# Antibody Fv mutations against an Acinetobacter transposase

The binder covers a patch of β-strands and adjoining loops on an Acinetobacter transposase, a surface that mixes charged, polar and hydrophobic side chains. All structures and changes in binding described here are predictions, not measurements.

Target sequence: MSKRHILKEVNAKSMCGMEIVVEQIFENTLEKNLTSAEIEQNWLPLSKIVISDKVINLDQDNTFAHPRTGKVFKVLNS

Starting Fv: VH: QVKLVESGGGVVQPGRSLRLSCEASGFTISDHNMHWVRQAPGKGLEWVAVIIWSGGRTYYADSVKGRFTISRDNSKNTVFMQMDSLRAEDTAVYYCHRYQREIGGAFDYWGQGTLVTVSS VL: DIQMTQSPSTLSASVGDRVTITCRASQFIDIKLAWYQQKPGKAPKLLIYKASRLYSGVPSRFSGSGSETHFTLTISSLQPDDVATYYCQEAYFSSRTFGQGTKVEIK

Modelled complex:
């Protein structure tokens, strides 16, 4: 079983309603005998985002504090 | 080679509707946020709308909110914008764009655009 | 909402001059800023991304700098081919707001 990671753009929203774009780490586990469609549907978000080349862990509520401003955002999963 | 081809523009009276299309080739739109940007004749660039790659969440500029609807059909690799209740101020060339993380979300490919003219 | 304000609105300079255009964001945008060049009747072309990265094929006389809320585009030696309108754009928010543009002319 091998694991692959990619960065995908996601939106995050502050309490004041401003939305930003950040990158979230997604993981896919390649299993034998999967079709290409099944592989593509198997991307799952980790509780990790990337800002300015730093990995930031999301809290249990899918939130983070921006490392430069301290402003709290919630990642919007759609 | 990446291409984005806008179409569906035309001349319409105020209050009427148009539907714009943006056909992509050289990449798969399902992996990208897709945007519309417009430019009125002799004016600056204005962002209009975005559709998010994962589940179709959409955002709009205040000037078009409630009148325009961005959508996509991943099987046709095409983005649409339904424009209802058109006004003279919607007269512009309309461009579509993709988000690319490698260039920090900048827009590197610009097609010819499609001209929408709203006049009586 | 975020505002992107360019200065000056119009700039007139001689060939060979160093030209500087500023772009100010009303809110923090990190280095998520792009610069575009647009000539009359043409679609814009990307010059700079991530505030300071030169896009492929863009002449080295163009450079960008800045972070957070204050950004500059510099043309080290203005050429006749650089007569155009220049736009900044933030790429930090979902709204992708553009600056109002700066028209550069030759005296």

Numbering is sequential along each chain. H: and L: mark the binder's heavy and light chains, and unprefixed residues belong to the target. Each design is compared with its parent, the best design so far.

## H:Arg57→Phe/L:Ser94→His

Here H:Arg57→Phe/L:Ser94→His lowers predicted binding. The mutations put rings into CDR-H2 and CDR-L3, but neither this design nor the starting Fv can be placed reliably on the target, so contacts offer no explanation. The starting Fv remains the parent.

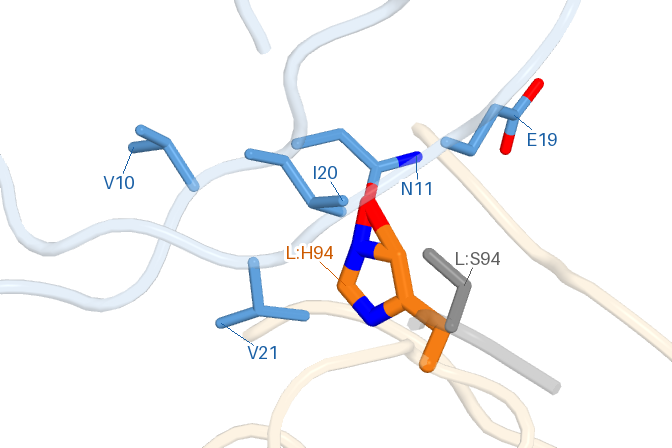
L:Ser94→His near target Asn11, Glu19 and Val21, with the old side chain gray, the new one orange and target residues blue. These views use one predicted model apiece and draw its polar contacts as dashes; a bond that most other predictions lack is treated as absent in the text.

## H:Ile52→Arg/H:Ser54→Gln

Under H:Ile52→Arg/H:Ser54→Gln, the modelled interface becomes much stronger. The Fv now has a defined position, with H:Arg52 against Asn11 and H:Gln54 grazing Phe26, Asn77 and Ser78. Longer polar side chains may help CDR-H2 reach this largely polar patch, though their contributions cannot be separated. This design becomes the parent.

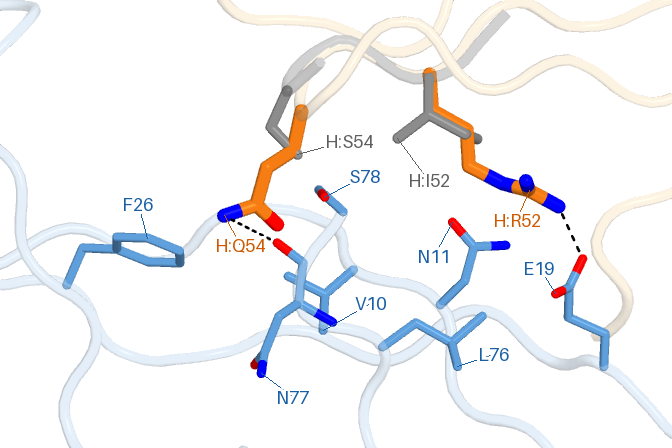
H:Ile52→Arg/H:Ser54→Gln with target Asn11, Phe26, Asn77 and Ser78.

## H:Asn33→Arg/H:Arg57→Tyr

The predicted effect of H:Asn33→Arg/H:Arg57→Tyr on binding is highly detrimental. In the parent, H:Asn33 of CDR-H1 rests on Glu9 and bonds to it through the binder's backbone, while H:Arg57 hydrogen-bonds to the Ser78 backbone. The mutant has no dependable placement, perhaps because both contacts are disturbed, and is dropped.

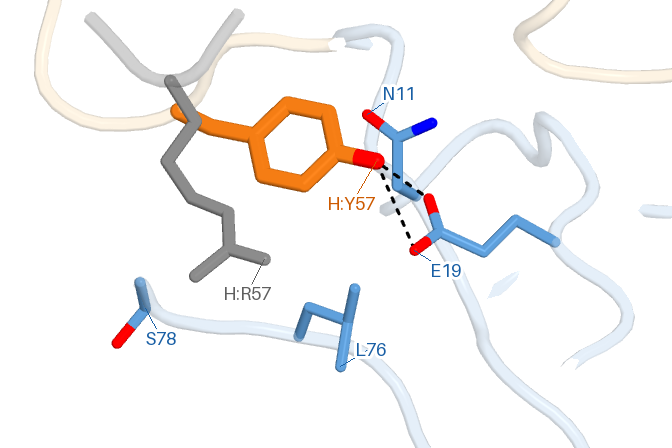
H:Arg57→Tyr with target Leu76 and Ser78.

## H:Asn33→Arg/H:Trp53→Met/H:Arg101→Ala

With H:Asn33→Arg/H:Trp53→Met/H:Arg101→Ala, computed binding comes out far weaker than for the parent. H:Trp53 lies against Lys8, Glu9 and Phe26 and hydrogen-bonds to the Glu9 backbone, whereas methionine only brushes Glu9. In CDR-H3, H:Ala101 keeps the Leu7 contact but loses arginine's salt bridge to Glu23.

H:Arg33 gains a salt bridge to Glu9, and the light chain gains others to Glu23 and Asp53. These apparently cannot offset the lost packing and bonds, and the parent stays.

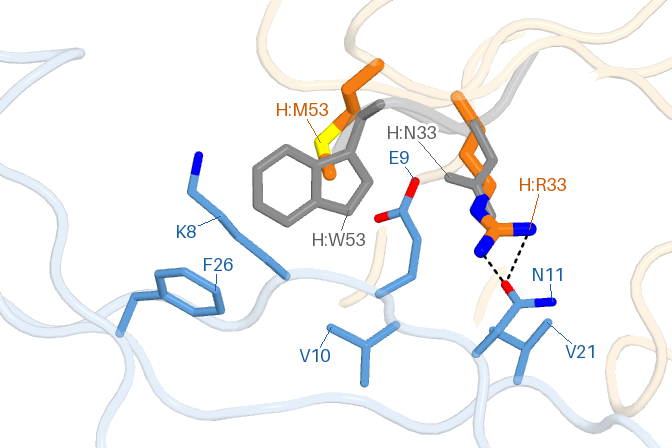
H:Asn33→Arg/H:Trp53→Met with target Lys8, Glu9, Asn11 and Phe26.

## H:Gln54→Asn/H:Tyr99→Phe/L:Lys32→Glu

Here H:Gln54→Asn/H:Tyr99→Phe/L:Lys32→Glu sharply lowers expected binding. H:Tyr99 sits against Glu9 and Val21 and hydrogen-bonds to Glu23, and phenylalanine lacks its hydroxyl. The other mutations shorten H:54 and put a negative charge near Val21, on a strand that is already acidic. Any of these could hurt, but the mutant's position is unresolved. None is kept.

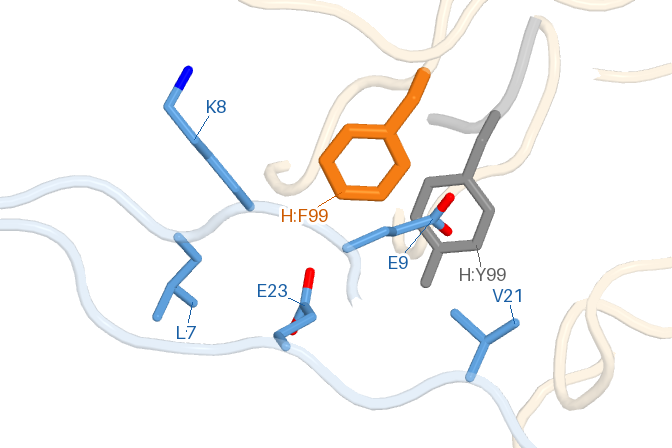
H:Tyr99→Phe with target Glu9, Val21 and Glu23.

## L:Gln27→Ile/L:Phe28→Asp

Under L:Gln27→Ile/L:Phe28→Asp, the predicted interface becomes weaker. Either residue at L:27 only skims Met18. L:Phe28 rests against His66, Arg68 and Thr69, and aspartate trades that coverage for a salt bridge to Arg68. This suggests that the target loop prefers a broad ring to a small charge here. The parent is unchanged.

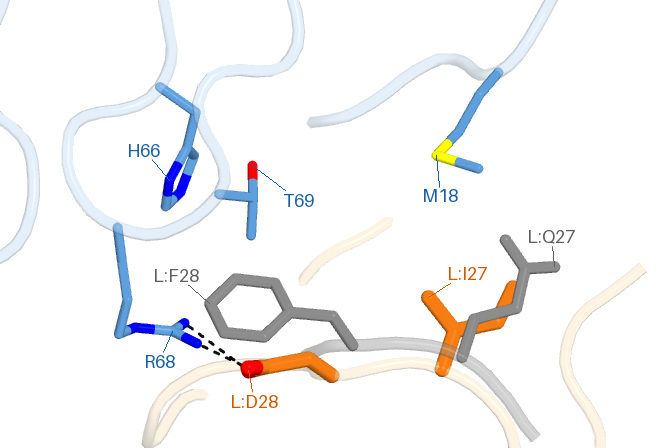
L:Gln27→Ile/L:Phe28→Asp with target Met18, His66, Arg68 and Thr69.

## H:Gln54→Asp/H:Tyr99→Leu/L:Tyr92→Ala

The computed effect of H:Gln54→Asp/H:Tyr99→Leu/L:Tyr92→Ala on binding is strongly unfavorable. H:Asp54 merely grazes Ser78, and H:Leu99 still meets Glu9 but loses Val21 and Glu23. L:Ala92 retains the backbone pairing with Val21 while giving up tyrosine's contact with Ile20. The smaller side chains probably leave this strand poorly covered, and the design is set aside.

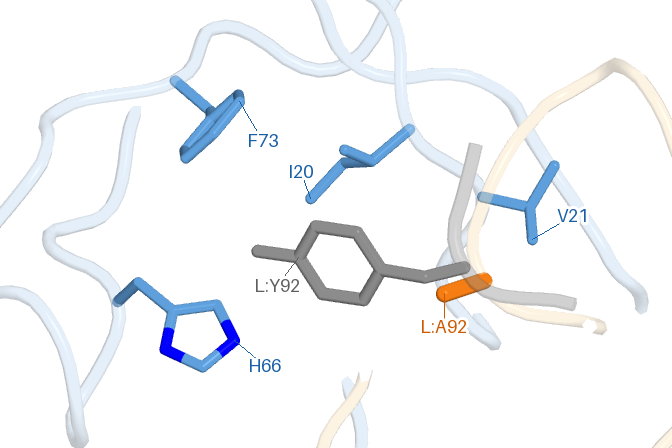
L:Tyr92→Ala with target Ile20, Val21 and His66.

## H:Arg57→Leu/H:Tyr99→Gln/L:Tyr92→Asp

With H:Arg57→Leu/H:Tyr99→Gln/L:Tyr92→Asp, predicted binding falls far below the parent's. Leucine's side chain cannot hydrogen-bond to Ser78 as arginine's can, and smaller polar groups replace the rings covering Ile20 and Val21. Lost hydrophobic contact is a plausible cause, though no trustworthy arrangement emerges to show it. The parent stays.

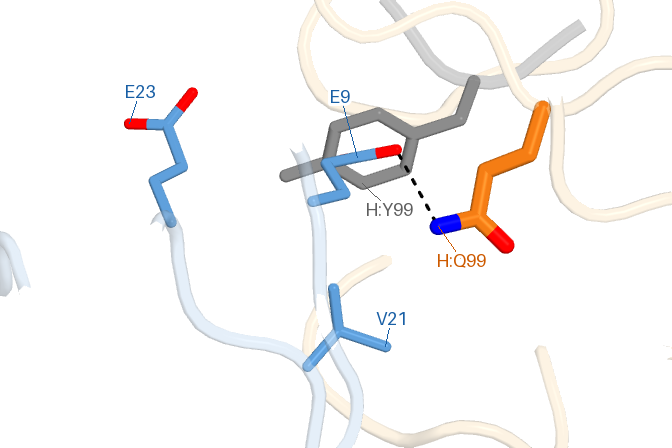
H:Tyr99→Gln with target Glu9, Val21 and Glu23.

## H:Gln54→His/L:Tyr92→Phe/L:Ser94→Asn

Here H:Gln54→His/L:Tyr92→Phe/L:Ser94→Asn greatly lowers modelled binding. L:Ser94 hydrogen-bonds to Asn11 and pairs with the Glu19 backbone, a site that asparagine might crowd. L:92 also loses its hydroxyl, and H:54 gains a ring near the target's C-terminus. The mutant's placement is too uncertain to reveal a cause, and it is dropped.

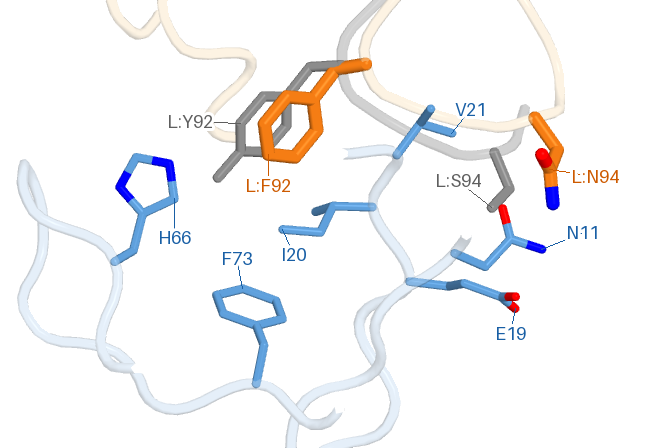
L:Ser94→Asn/L:Tyr92→Phe with target Asn11, Glu19, Ile20 and His66.

## H:Arg52→Ile/H:Gln54→Asn

Under H:Arg52→Ile/H:Gln54→Asn, the interface is expected to become much weaker. The arginine beside Asn11 reverts to isoleucine, and the amide at H:54 has a shorter reach. Like the starting Fv, this design lacks a clear binding position, which supports a role for the Arg/Gln pair in seating CDR-H2. The parent is retained.

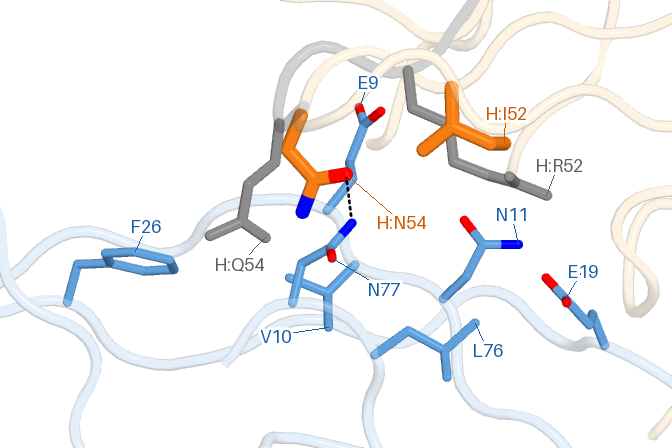
H:Arg52→Ile/H:Gln54→Asn with target Glu9, Asn11, Phe26 and Asn77.

## H:Gly56→Asp/H:Arg101→Ile/L:Asp30→Tyr

The predicted effect of H:Gly56→Asp/H:Arg101→Ile/L:Asp30→Tyr on binding is very unfavorable. H:Gly56 has no consistent target contact, but H:Arg101 pairs with Glu23, and L:Asp30 pairs with Arg68 and hydrogen-bonds to Ser52. Removing these salt bridges together may contribute, although the new complex is poorly defined. Nothing is carried forward.

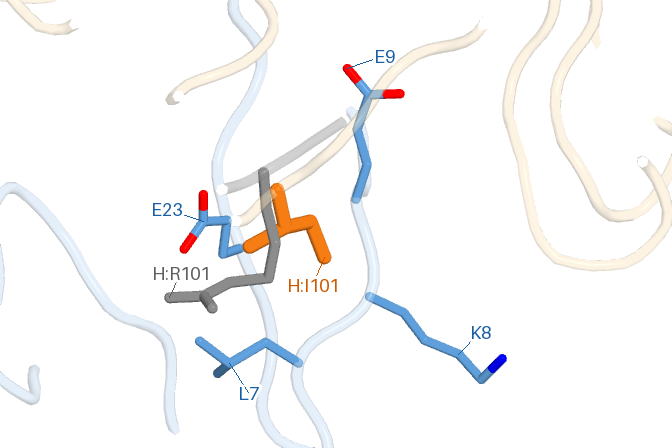
H:Arg101→Ile with target Leu7 and Glu23.

## H:Arg57→Pro/L:Tyr92→Phe

With H:Arg57→Pro/L:Tyr92→Phe, modelled binding comes out much weaker than for the parent. L:Phe92 preserves the Ile20 and Val21 contacts and also meets His66. Proline still touches Ser78 but loses the hydrogen bond, and nearby H:Trp53 loses its bond to the Glu9 backbone. Proline may distort CDR-H2, though the missing tyrosine hydroxyl could also matter. The parent stays.

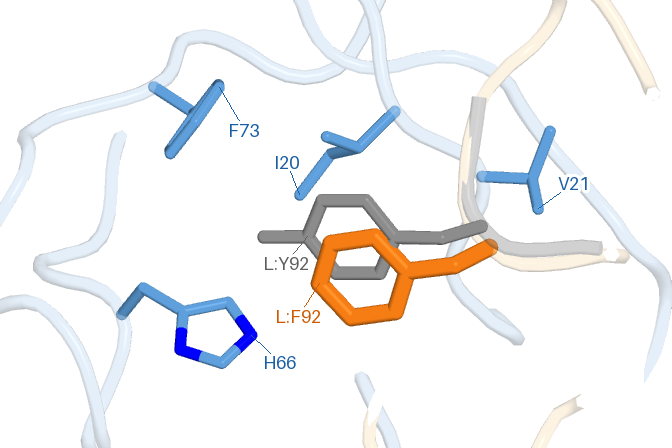
L:Tyr92→Phe with target Ile20, Val21 and His66.

## H:Asp31→Arg/H:Asn33→Lys

Here H:Asp31→Arg/H:Asn33→Lys steeply lowers computed binding. The parent's residues hydrogen-bond through their backbones to Lys8 and Glu9, respectively. Long cationic side chains might crowd this close approach or repel Lys8, but the mutant cannot be positioned with confidence. It is discarded.

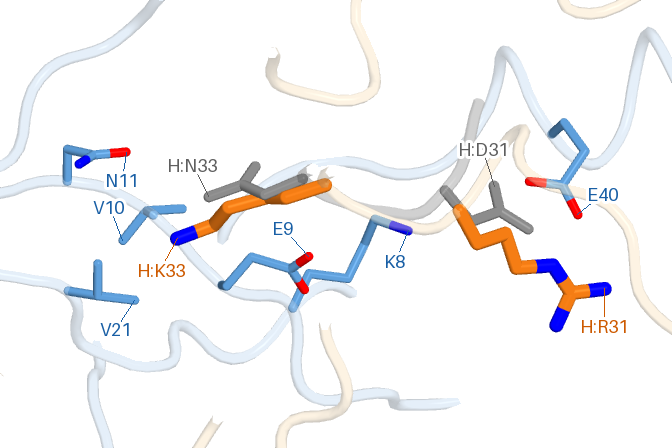
H:Asp31→Arg/H:Asn33→Lys laid onto the parent's pose, with target Lys8, Glu9 and Asn11.

## H:Trp53→Gln/H:Gln54→Tyr

Under H:Trp53→Gln/H:Gln54→Tyr, the predicted interface becomes far weaker. Glutamine lacks the broad indole that spans Lys8, Glu9 and Phe26, and a ring one position later appears to be no substitute. No reliable binding geometry is found, and the parent is kept.

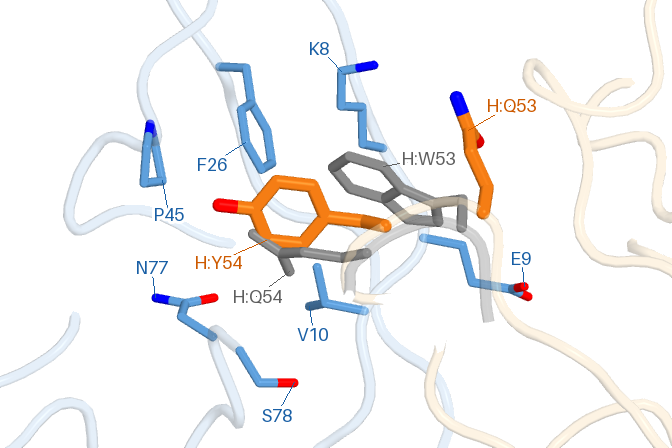
H:Trp53→Gln/H:Gln54→Tyr with target Lys8, Glu9, Phe26 and Asn77.

## H:Arg101→Gly/H:Glu102→Leu/H:Gly104→Glu

The computed effect of H:Arg101→Gly/H:Glu102→Leu/H:Gly104→Glu on binding is favorable. Glycine gives up arginine's packing and its salt bridge to Glu23, but previously unengaged CDR-H3 positions take over. H:Leu102 lies against Leu7 and Glu23, while H:Glu104 touches Leu7 and forms a salt bridge with Lys3.

Elsewhere, H:Arg52 gains a salt bridge to Glu9 and H:Tyr59 a hydrogen bond to Asn11, while CDR-H1 loses its backbone bonds. H:Arg101 thus seems replaceable when its neighbors cover the same surface. This design becomes the parent.

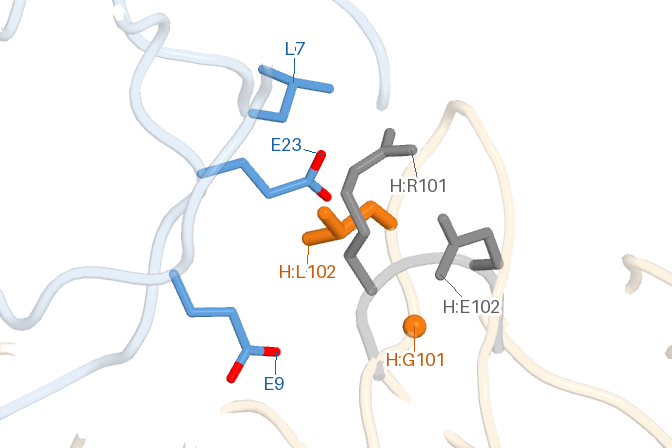
H:Arg101→Gly/H:Glu102→Leu with target Leu7, Glu9 and Glu23.

## H:Phe107→Glu/L:Lys32→Ser/L:Arg53→Lys

With H:Phe107→Glu/L:Lys32→Ser/L:Arg53→Lys, predicted binding comes out stronger than for the parent. Neither residue at H:107 holds a target contact, L:Ser32 drops lysine's faint contacts with Val21 and Glu23, and L:Lys53 in CDR-L2 preserves the salt bridge to Asp53.

These local contacts do not explain the gain, which may come from CDR-H3 settling differently. H:Gln100 and H:Gly101 now hydrogen-bond to the Leu7 backbone as H:Leu102 leaves Leu7 and Glu23. H:Asp31 also regains its bond to Lys8. The mutations are kept.

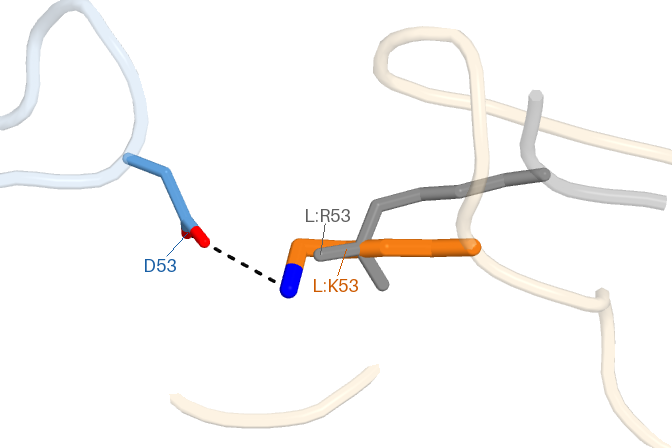
L:Arg53→Lys with target Asp53.

## The resulting Fv

The best design combines H:Ile52→Arg/H:Ser54→Gln, H:Arg101→Gly/H:Glu102→Leu/H:Gly104→Glu and H:Phe107→Glu/L:Lys32→Ser/L:Arg53→Lys. It has a confidently modelled interface and is predicted to bind far better than the starting Fv.

Final Fv: VH: QVKLVESGGGVVQPGRSLRLSCEASGFTISDHNMHWVRQAPGKGLEWVAVIRWQGGRTYYADSVKGRFTISRDNSKNTVFMQMDSLRAEDTAVYYCHRYQGLIEGAEDYWGQGTLVTVSS VL: DIQMTQSPSTLSASVGDRVTITCRASQFIDISLAWYQQKPGKAPKLLIYKASKLYSGVPSRFSGSGSETHFTLTISSLQPDDVATYYCQEAYFSSRTFGQGTKVEIK

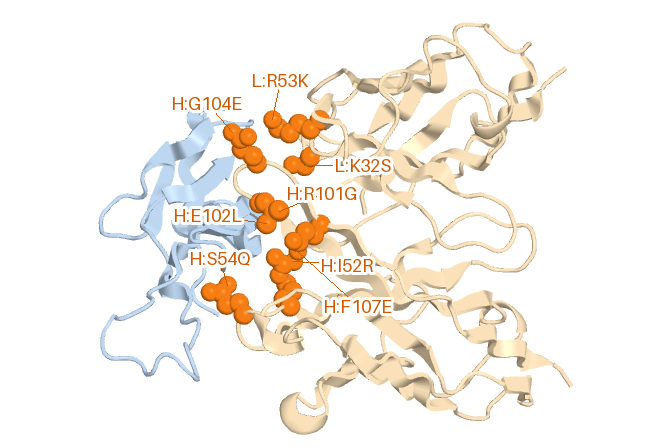
The whole final complex, with the target pale blue, the binder pale orange and side chains that differ from the start as orange spheres.

## What this target wants from a binder

Every design combines mutations, so preferences at single positions are inferred. In CDR-H2, the predictions favor an aromatic ring among long hydrogen-bond donors: H:Trp53 over Lys8 and Phe26, H:Arg52 at Glu9 and Asn11, and H:Gln54 and H:Arg57 along the target's C-terminal backbone. In CDR-H3, they favor H:Gly101 pairing with the Leu7 backbone, followed by aliphatic H:Leu102 against Lys3 and H:Ile103 over His5, Leu7 and Ile25.

In the light chain, they favor rings at L:28 and L:92 to cover the area around His66 and Ile20, and a small polar L:Ser94 beside Asn11. Complementary charges complete the interface: L:Asp30 with Arg68, L:Lys50 with Glu23, L:Lys53 with Asp53 and L:Arg96 with Glu9.

The predictions disfavor combinations that strip interface rings, put long cations at H:33, or replace H:Gln54 or H:Arg57. Extra salt bridges do not appear to repay the loss of aromatic packing on this surface.